Nanobody variants against an NTF2 fold immunity protein domain

The target is the NTF2 fold immunity protein domain-containing protein from Oscillibacter.

Target sequence: MKDGELVEFVLAFAEEVNALQRRYAPLLASERVRGRSAAFLEAYRAEAGLIYARYLTKRERTYYAPISDPPTYAAMDEMTLSTVERVKNRAVVEILTSEGRLDYRFKLVCEGGAWRINSYQQRLHTEFYIRRWVYGDF

Starting nanobody (VHH), numbered sequentially along the chain: QVQLVESGGGLVQAGGSLRLSCAASGSISNAYALGWYRQAPGKQRELVAAIYDGDTIEYADSVKGRFTLSRDNAKNTVYLQMNSLKPEDTAVYYCNVFLGNLYWGQGTQVTVSS

Structure prediction before any mutation:
Amino acid sequence: MKDGELVEFVLAFAEEVNALQRRYAPLLASERVRGRSAAFLEAYRAEAGLIYARYLTKRERTYYAPISDPPTYAAMDEMTLSTVERVKNRAVVEILTSEGRLDYRFKLVCEGGAWRINSYQQRLHTEFYIRRWVYGDF
Amino acid sequence: QVQLVESGGGLVQAGGSLRLSCAASGSISNAYALGWYRQAPGKQRELVAAIYDGDTIEYADSVKGRFTLSRDNAKNTVYLQMNSLKPEDTAVYYCNVFLGNLYWGQGTQVTVSS
Repeated sequence: MKDGELVEFVLAFAEEVNALQRRYAPLLASERVRGRSAAFLEAYRAEAGLIYARYLTKRERTYYAPISDPPTYAAMDEMTLSTVERVKNRAVVEILTSEGRLDYRFKLVCEGGAWRINSYQQRLHTEFYIRRWVYGDF
Repeated sequence: QVQLVESGGGLVQAGGSLRLSCAASGSISNAYALGWYRQAPGKQRELVAAIYDGDTIEYADSVKGRFTLSRDNAKNTVYLQMNSLKPEDTAVYYCNVFLGNLYWGQGTQVTVSS
């Protein structure tokens, strides 16, 4: 997989998560009022799990990202630069955005000939100060 | 999920003061960053003031000495005290909070007349 394809893989993952959350988030409040939030969240987690199975490593995870508005990776719409650093079976895809948005750093591993996302970090982008990276949750 | 609601905007004469409030629907005590941005028509959104990593506060050069950022964790609220307002401060002001995800308010209009 070429470096540009690794970037496209990360962006595709982010868009699938964002699109899922855009479908579910507007309905959450009404489902809570109607007493149906448990089944609603279970449906969300099932769809999220299918996305995660296609993109993430098989490492056991006990928590999936909750429904979010704005979507978890909404800042990807304001990407200004992407970089790839690859060493053997590991790669880091870094996505820079614009002032006041989040930057992302996705850590990928090649397992059995297939690249998968293992973890990511995020930080608040600002031109004035270097901010520390913090891990995001899947 | 955190919801943010800004208030305190309005019309004010140059040299006047306003205090903006940003009320959060949940705790902001563990936020990695929180603060205010502004956007004038046809311009890019720009930083006004932010608190990072607890107590580090940064201001845009254009507002230093005139604006004061503060927080009240017990009320889950961020404040922006704006003094000595100028027409170039006219914009929609947005608060944001970085707390696992990045949350934005809907904005409040500040208009400064000459």

Every structure and every effect on binding reported here comes from computation, not experiment.

Design 1. The binder with Y32R and D53R is predicted to be a weaker hit than the starting design, which remains the reference. In the reference, CDR1 residue Y32 rests against target V134, and CDR2 residue D53 forms a salt bridge with target R132. The variant cannot be placed on the target reliably. Adding positive charge beside an arginine-bearing loop while removing its acidic partner is a plausible cause, although the two mutations cannot be separated.

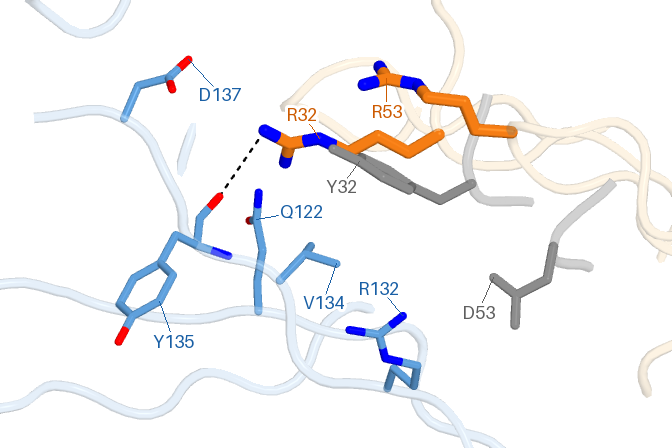
Binder mutations Y32R and D53R with target Q122, R132, V134, Y135 and D137; in the close-ups, old side chains are gray, new ones orange and target residues blue. These views use one predicted model apiece and draw its polar contacts as dashes; only those that persist from model to model count as bonds in the text.

Design 2. E58K, in CDR2, is a large predicted gain for binding. Binder E58 lies against target Y129, whereas the lysine only grazes Y129 and F128, so its own contacts do not explain the gain. The surrounding interface shifts, however. Hydrogen bonds appear from the binder's Y32 backbone to target R131, from binder Y37 to target E99, and from binder Y52 to target T126. Binder D53 gives up target R132 and now pairs with R131, while binder Q1 no longer rests on target D69. The charge reversal may act indirectly, by letting the nanobody settle differently against the target loop. This design becomes the reference.

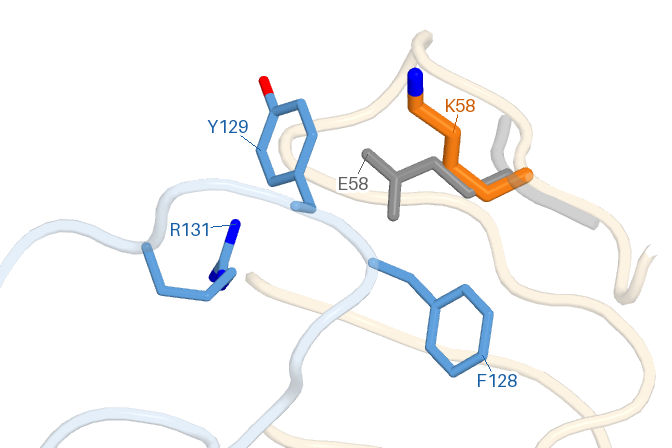
Binder mutation E58K with target F128, Y129 and R131.

Design 3. The interaction made by the K58L, L102H variant is predicted to lose much of its strength against the reference, and both mutations are dropped. Binder L102, in CDR3, normally sits against target R101, L102 and L124, a largely nonpolar patch that suits an aliphatic side chain. The variant yields no dependable model of the complex. A polar histidine ring may fit this patch poorly, but the loss of the recently gained lysine could also be responsible.

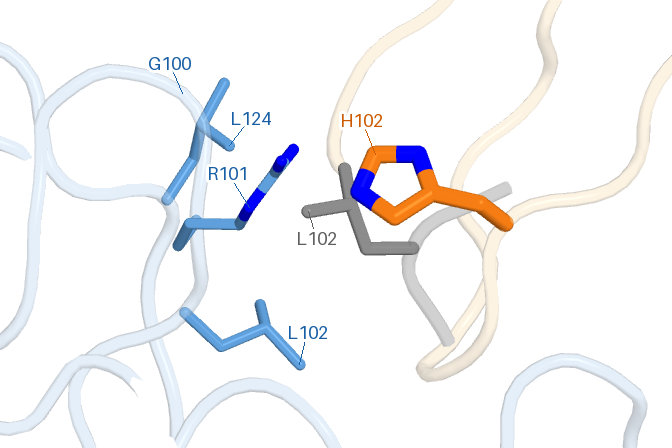
Binder mutation L102H with target G100, R101, L102 and L124.

Design 4. The Y52I variant is predicted to engage the target less strongly than the reference does, and is not retained. Binder Y52, in CDR2, spans target L124, T126, Y129 and R131 and hydrogen-bonds to T126. The shorter isoleucine reaches only Y129 and R131. Binder D53 and T56 also lose their hold on target Y129, although binder K58 leans on it more. In this reference the tyrosine's reach appears useful, and a β-branched replacement may also disturb its CDR2 neighbors.

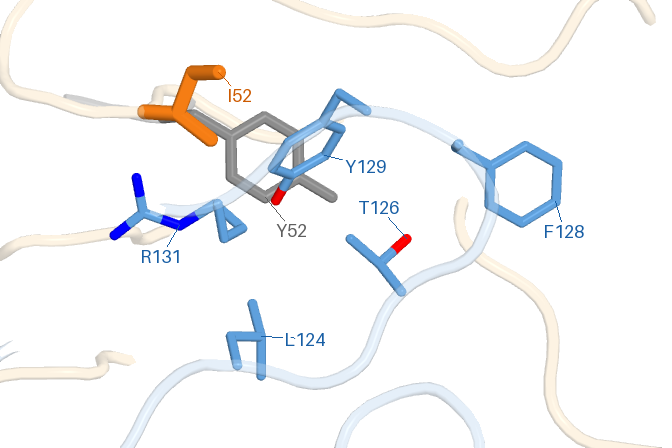
Binder mutation Y52I with target L124, T126, F128, Y129 and R131.

Design 5. The predicted effect of Y52F with D53V on binding is strongly detrimental, so the reference is unchanged. Phenylalanine lacks the hydroxyl with which binder Y52 can bond to target T126. Valine can reproduce neither the hydrogen bond from binder D53 to target Y129 nor its salt bridge with target R131. No trustworthy binding mode emerges, perhaps because this stretch of CDR2 loses its polar anchors all at once.

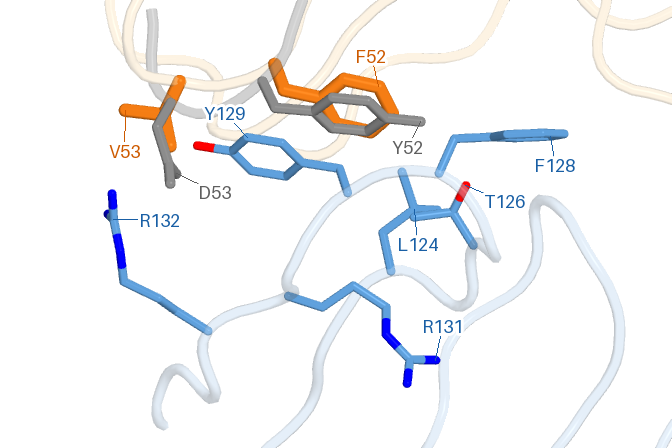
Binder mutations Y52F and D53V with target L124, T126, F128, Y129, R131 and R132.

Design 6. Predicted binding with K58E, G100N and N101G worsens sharply, and none of the three is kept. In the reference CDR3, binder G100 bonds to target Q122 through its backbone, and binder N101 lightly brushes target S68 and T72. The variant's position on the target is uncertain. K58E undoes the gain of design 2, which makes it a natural suspect, so the result says little about either CDR3 mutation.

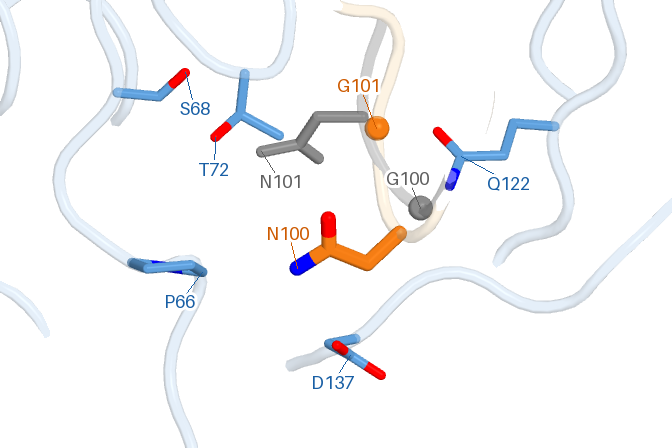
Binder mutations G100N and N101G with target P66, S68, T72, Q122 and D137.

Design 7. The binder with Y52M, D53F and K58L is predicted to be a far weaker hit than the reference and is set aside. All three CDR2 positions become hydrophobic, removing the side chains that bond to target T126, Y129 and R131, along with the lysine near target F128. The complex cannot be modelled with confidence. As in design 5, nonpolar bulk seems a poor substitute for this set of polar groups, though no single mutation can be blamed.

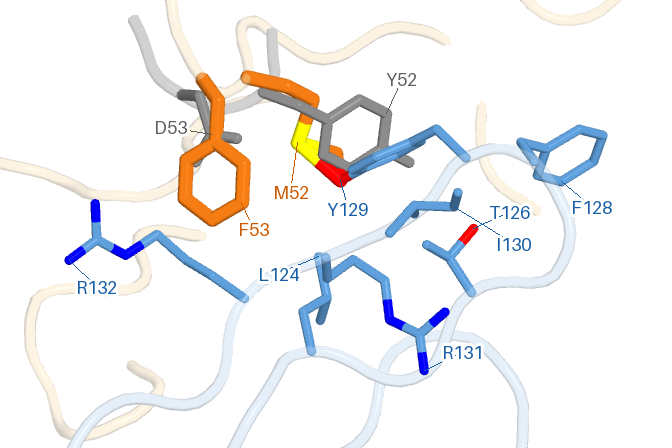
Binder mutations Y52M and D53F with target L124, T126, F128, Y129, I130, R131 and R132.

Design 8. N30G is predicted to be essentially binding-neutral, and the reference stands. Neither asparagine nor glycine at this CDR1 position makes a persistent contact with the target, which probably explains why the side chain is dispensable.

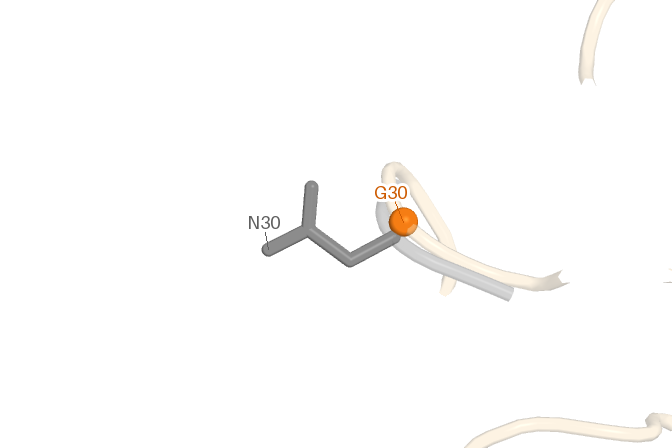
Binder mutation N30G, with no target residue close enough to be drawn.

Design 9. The interaction made by the Y32F, N96L, G100L variant is predicted to keep roughly the strength of the reference, which it does not replace. Binder F32 still covers target V134, but the backbone hydrogen bond to target R131 disappears. In CDR3, binder N96 only skims target G100, whereas leucine nestles against both G100 and L124 of the target. Binder L100 preserves the backbone bond to target Q122. Elsewhere, binder Q1 regains target D69 and binder N101 bonds to the backbone of target P70, while binder F98 slips off target L124. Gains and losses may cancel, and position 100 appears to have room for a side chain.

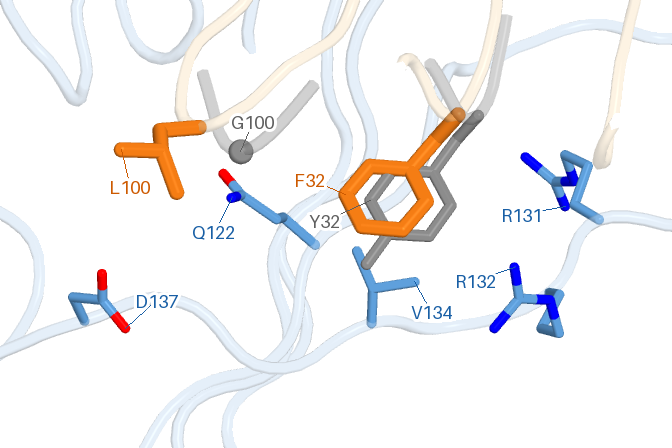
Binder mutations Y32F and G100L with target Q122, R131, R132, V134 and D137.

Design 10. The variant with D53R, G100D and N101V is predicted to engage the target far less strongly than the reference does, and is discarded. It has no well-defined placement in which to read new contacts. D53R puts a positive charge where the aspartate pairs with target R131, echoing design 1, and N101V removes a polar group beside target S68 and T72. Either is a plausible liability. The effect of G100D, at the binder's backbone link to target Q122, cannot be read from this combination.

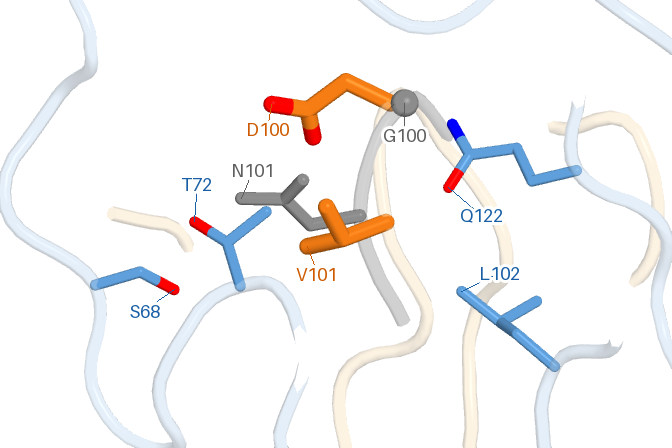
Binder mutations G100D and N101V, with the variant laid onto the reference pose, shown with target S68, T72, L102 and Q122.

Design 11. The predicted effect of L102F on binding is strongly detrimental, and the leucine stays. This mutation alone leaves the binder without a reliable fit to the target. Since phenylalanine is also hydrophobic, the site formed by target R101, L102 and L124 probably selects for size and shape. A rigid ring may not fit where leucine does, which would also accord with the histidine of design 3.

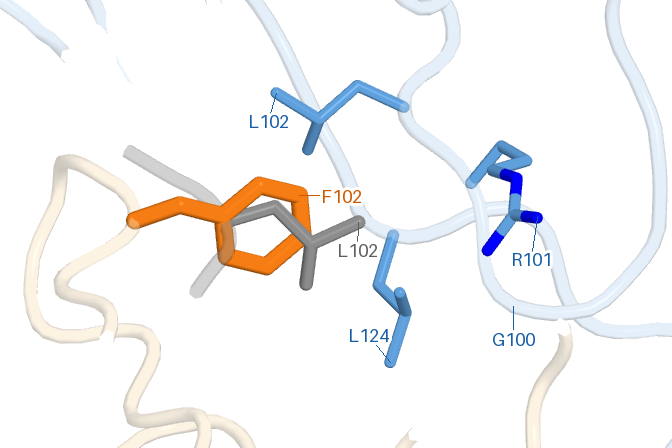
Binder mutation L102F with target G100, R101, L102 and L124.

Design 12. Predicted binding with Y52N, G100L and L102F worsens greatly, leaving the reference in place. Asparagine is probably too short to cover the tyrosine's footprint across target L124, T126, Y129 and R131, but no credible complex is available to show this. G100L is tolerated in design 9, whereas L102F causes a large loss by itself and could account for the whole result.

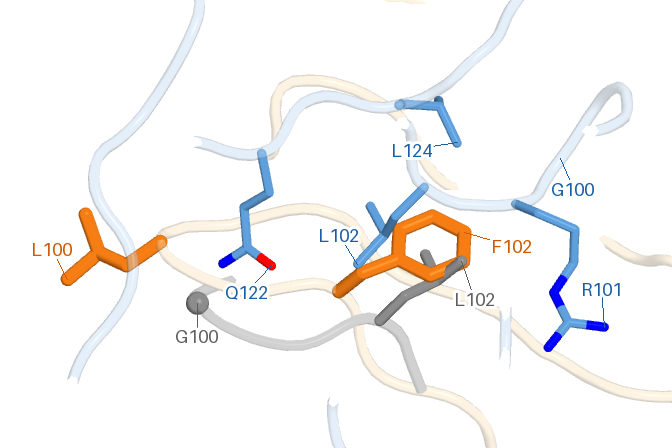
Binder mutations L102F and G100L with target G100, R101, L102, Q122 and L124.

Design 13. The binder with Y32K and K58R is predicted to be a weaker hit than the reference, and neither mutation is adopted. Binder K32 keeps the backbone bond to target R131 but loses the ring's contact with target V134. Binder R58 makes only glancing contact with target Y129 and no longer reaches F128. Packing also loosens between binder D53 and target Y129, binder F98 and target L124, and binder W104 and target R101. Together with designs 1 and 9, this suggests that position 32 prefers an aromatic ring to a positive charge, though it is never mutated alone.

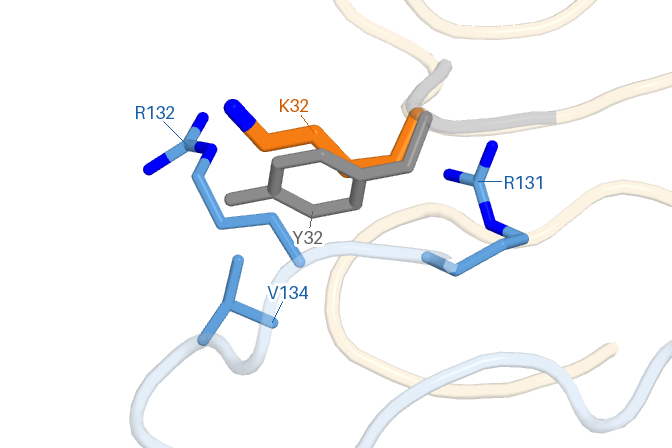
Binder mutation Y32K with target R131, R132 and V134.

Design 14. A50L with G100N is a predicted gain for binding. Binder A50, in CDR2, makes no lasting contact, whereas leucine reaches target L124. Binder Y52 withdraws from that residue and from target T126, losing its hydrogen bond. Binder N100 maintains the backbone bond to target Q122, binder N101 bonds to the backbone of target P70, and binder Q1 settles against target D69. The new leucine-to-leucine contact is an attractive explanation, but credit cannot be divided between the mutations. Both are carried into the new reference.

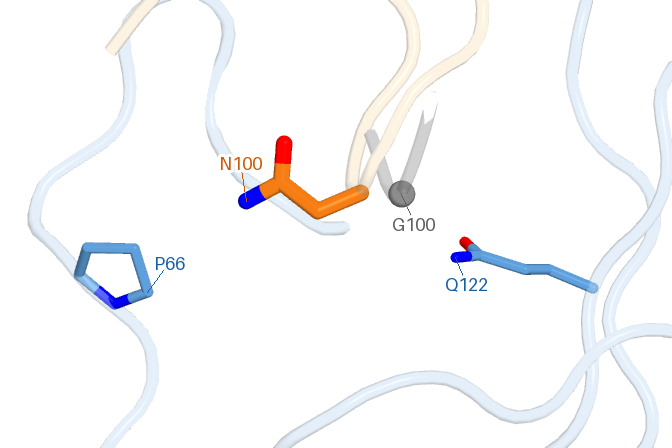
Binder mutation G100N with target P66 and Q122.

Design 15. The interaction made by the Y52L variant is predicted to gain strength over the reference. Binder Y52 by now rests only on target R131, and the leucine instead lies against the ring of target Y129. The contrast with Y52I in design 4 may reflect context: the tyrosine has already lost its bond to target T126, so replacing it costs less. Leucine also branches farther from the backbone than isoleucine and may fit better. This design becomes the reference.

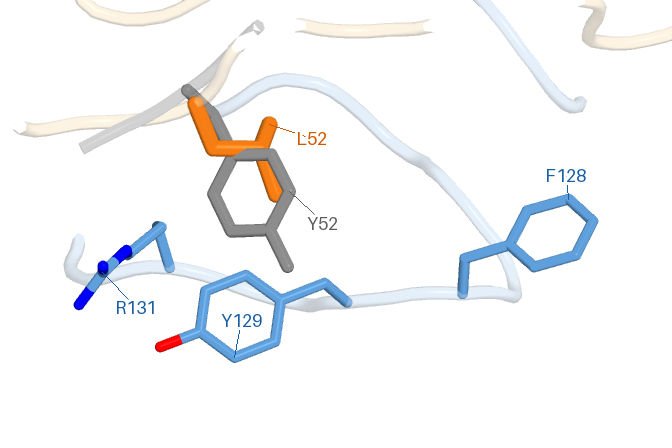
Binder mutation Y52L with target F128, Y129 and R131.

Design 16. The variant with Y59W, N100D and N101H is predicted to engage the target more strongly than the reference does, and all three mutations are kept. Binder D100 retains the backbone bond to target Q122 and adds a hydrogen bond to target Y63. Binder H101 keeps the asparagine's bond to target S68 and trades the one to the P70 backbone for contact with T72. In CDR2, binder Y59 just reaches target F128, while tryptophan makes no consistent contact. Binder N96 now bonds to the backbone of target G100, and binder W104 spreads onto target P70 and A74. In exchange, binder L50 and L102 leave target L124, and binder Q1 loses its bond to the target D69 backbone. The contacts point toward CDR3 as the source of the gain, but no mutation is isolated.

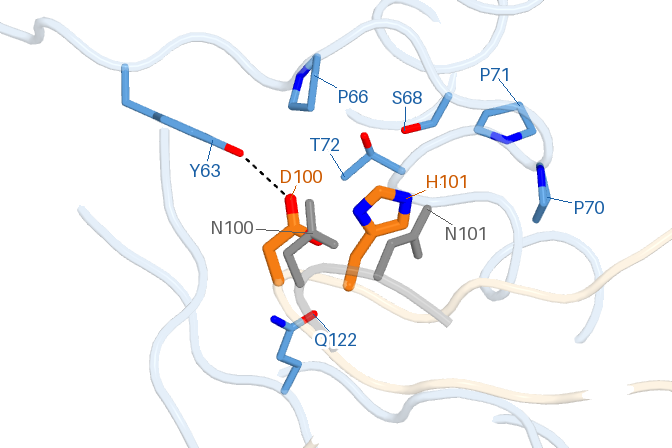
Binder mutations N101H and N100D with target Y63, P66, S68, P70, P71, T72 and Q122.

Design 16 is the best overall, with a confidently modelled interface and far better predicted binding than the start. It carries A50L, Y52L, E58K, Y59W, G100D and N101H.

Final sequence: QVQLVESGGGLVQAGGSLRLSCAASGSISNAYALGWYRQAPGKQRELVALILDGDTIKWADSVKGRFTLSRDNAKNTVYLQMNSLKPEDTAVYYCNVFLDHLYWGQGTQVTVSS

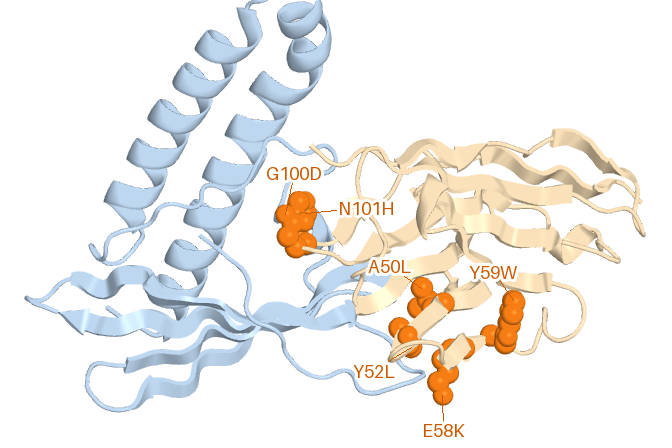
The whole final complex, with the target in pale blue, the binder in pale orange and side chains that differ from the start as orange spheres.

The predictions favor a nanobody that meets this target with both CDR3 and its framework. Binder F98 lies across target L102, Q122, R123 and V134, and binder W104 covers target P70, A74 and R101. Binder Y37 bonds to target E99, binder R45 pairs with target E78 despite the nearby positive charge of target R101, and binder L47 meets target F128. These positions are never mutated, so their roles rest on the modelled contacts alone.

Among the mutated positions, the predictions favor leucine at binder 102, an aromatic ring at 32 over target V134, and polar side chains at 100 and 101 that can reach target Y63 and S68, with the backbone bond to target Q122 intact. In CDR2 they favor lysine at 58, the largest single gain, and leucine at 52 once L50 and N100 are present. Aspartate is the safest choice at 53, since every design replacing it fares worse, although it is never changed alone and makes no clear contact in the final model. The clearest things to avoid are phenylalanine at 102 and glutamate at 58. On evidence from combined mutations only, the predictions also disfavor positive charge at 32 or 53, near the target's R131 and R132, and making binder positions 52, 53 and 58 all hydrophobic.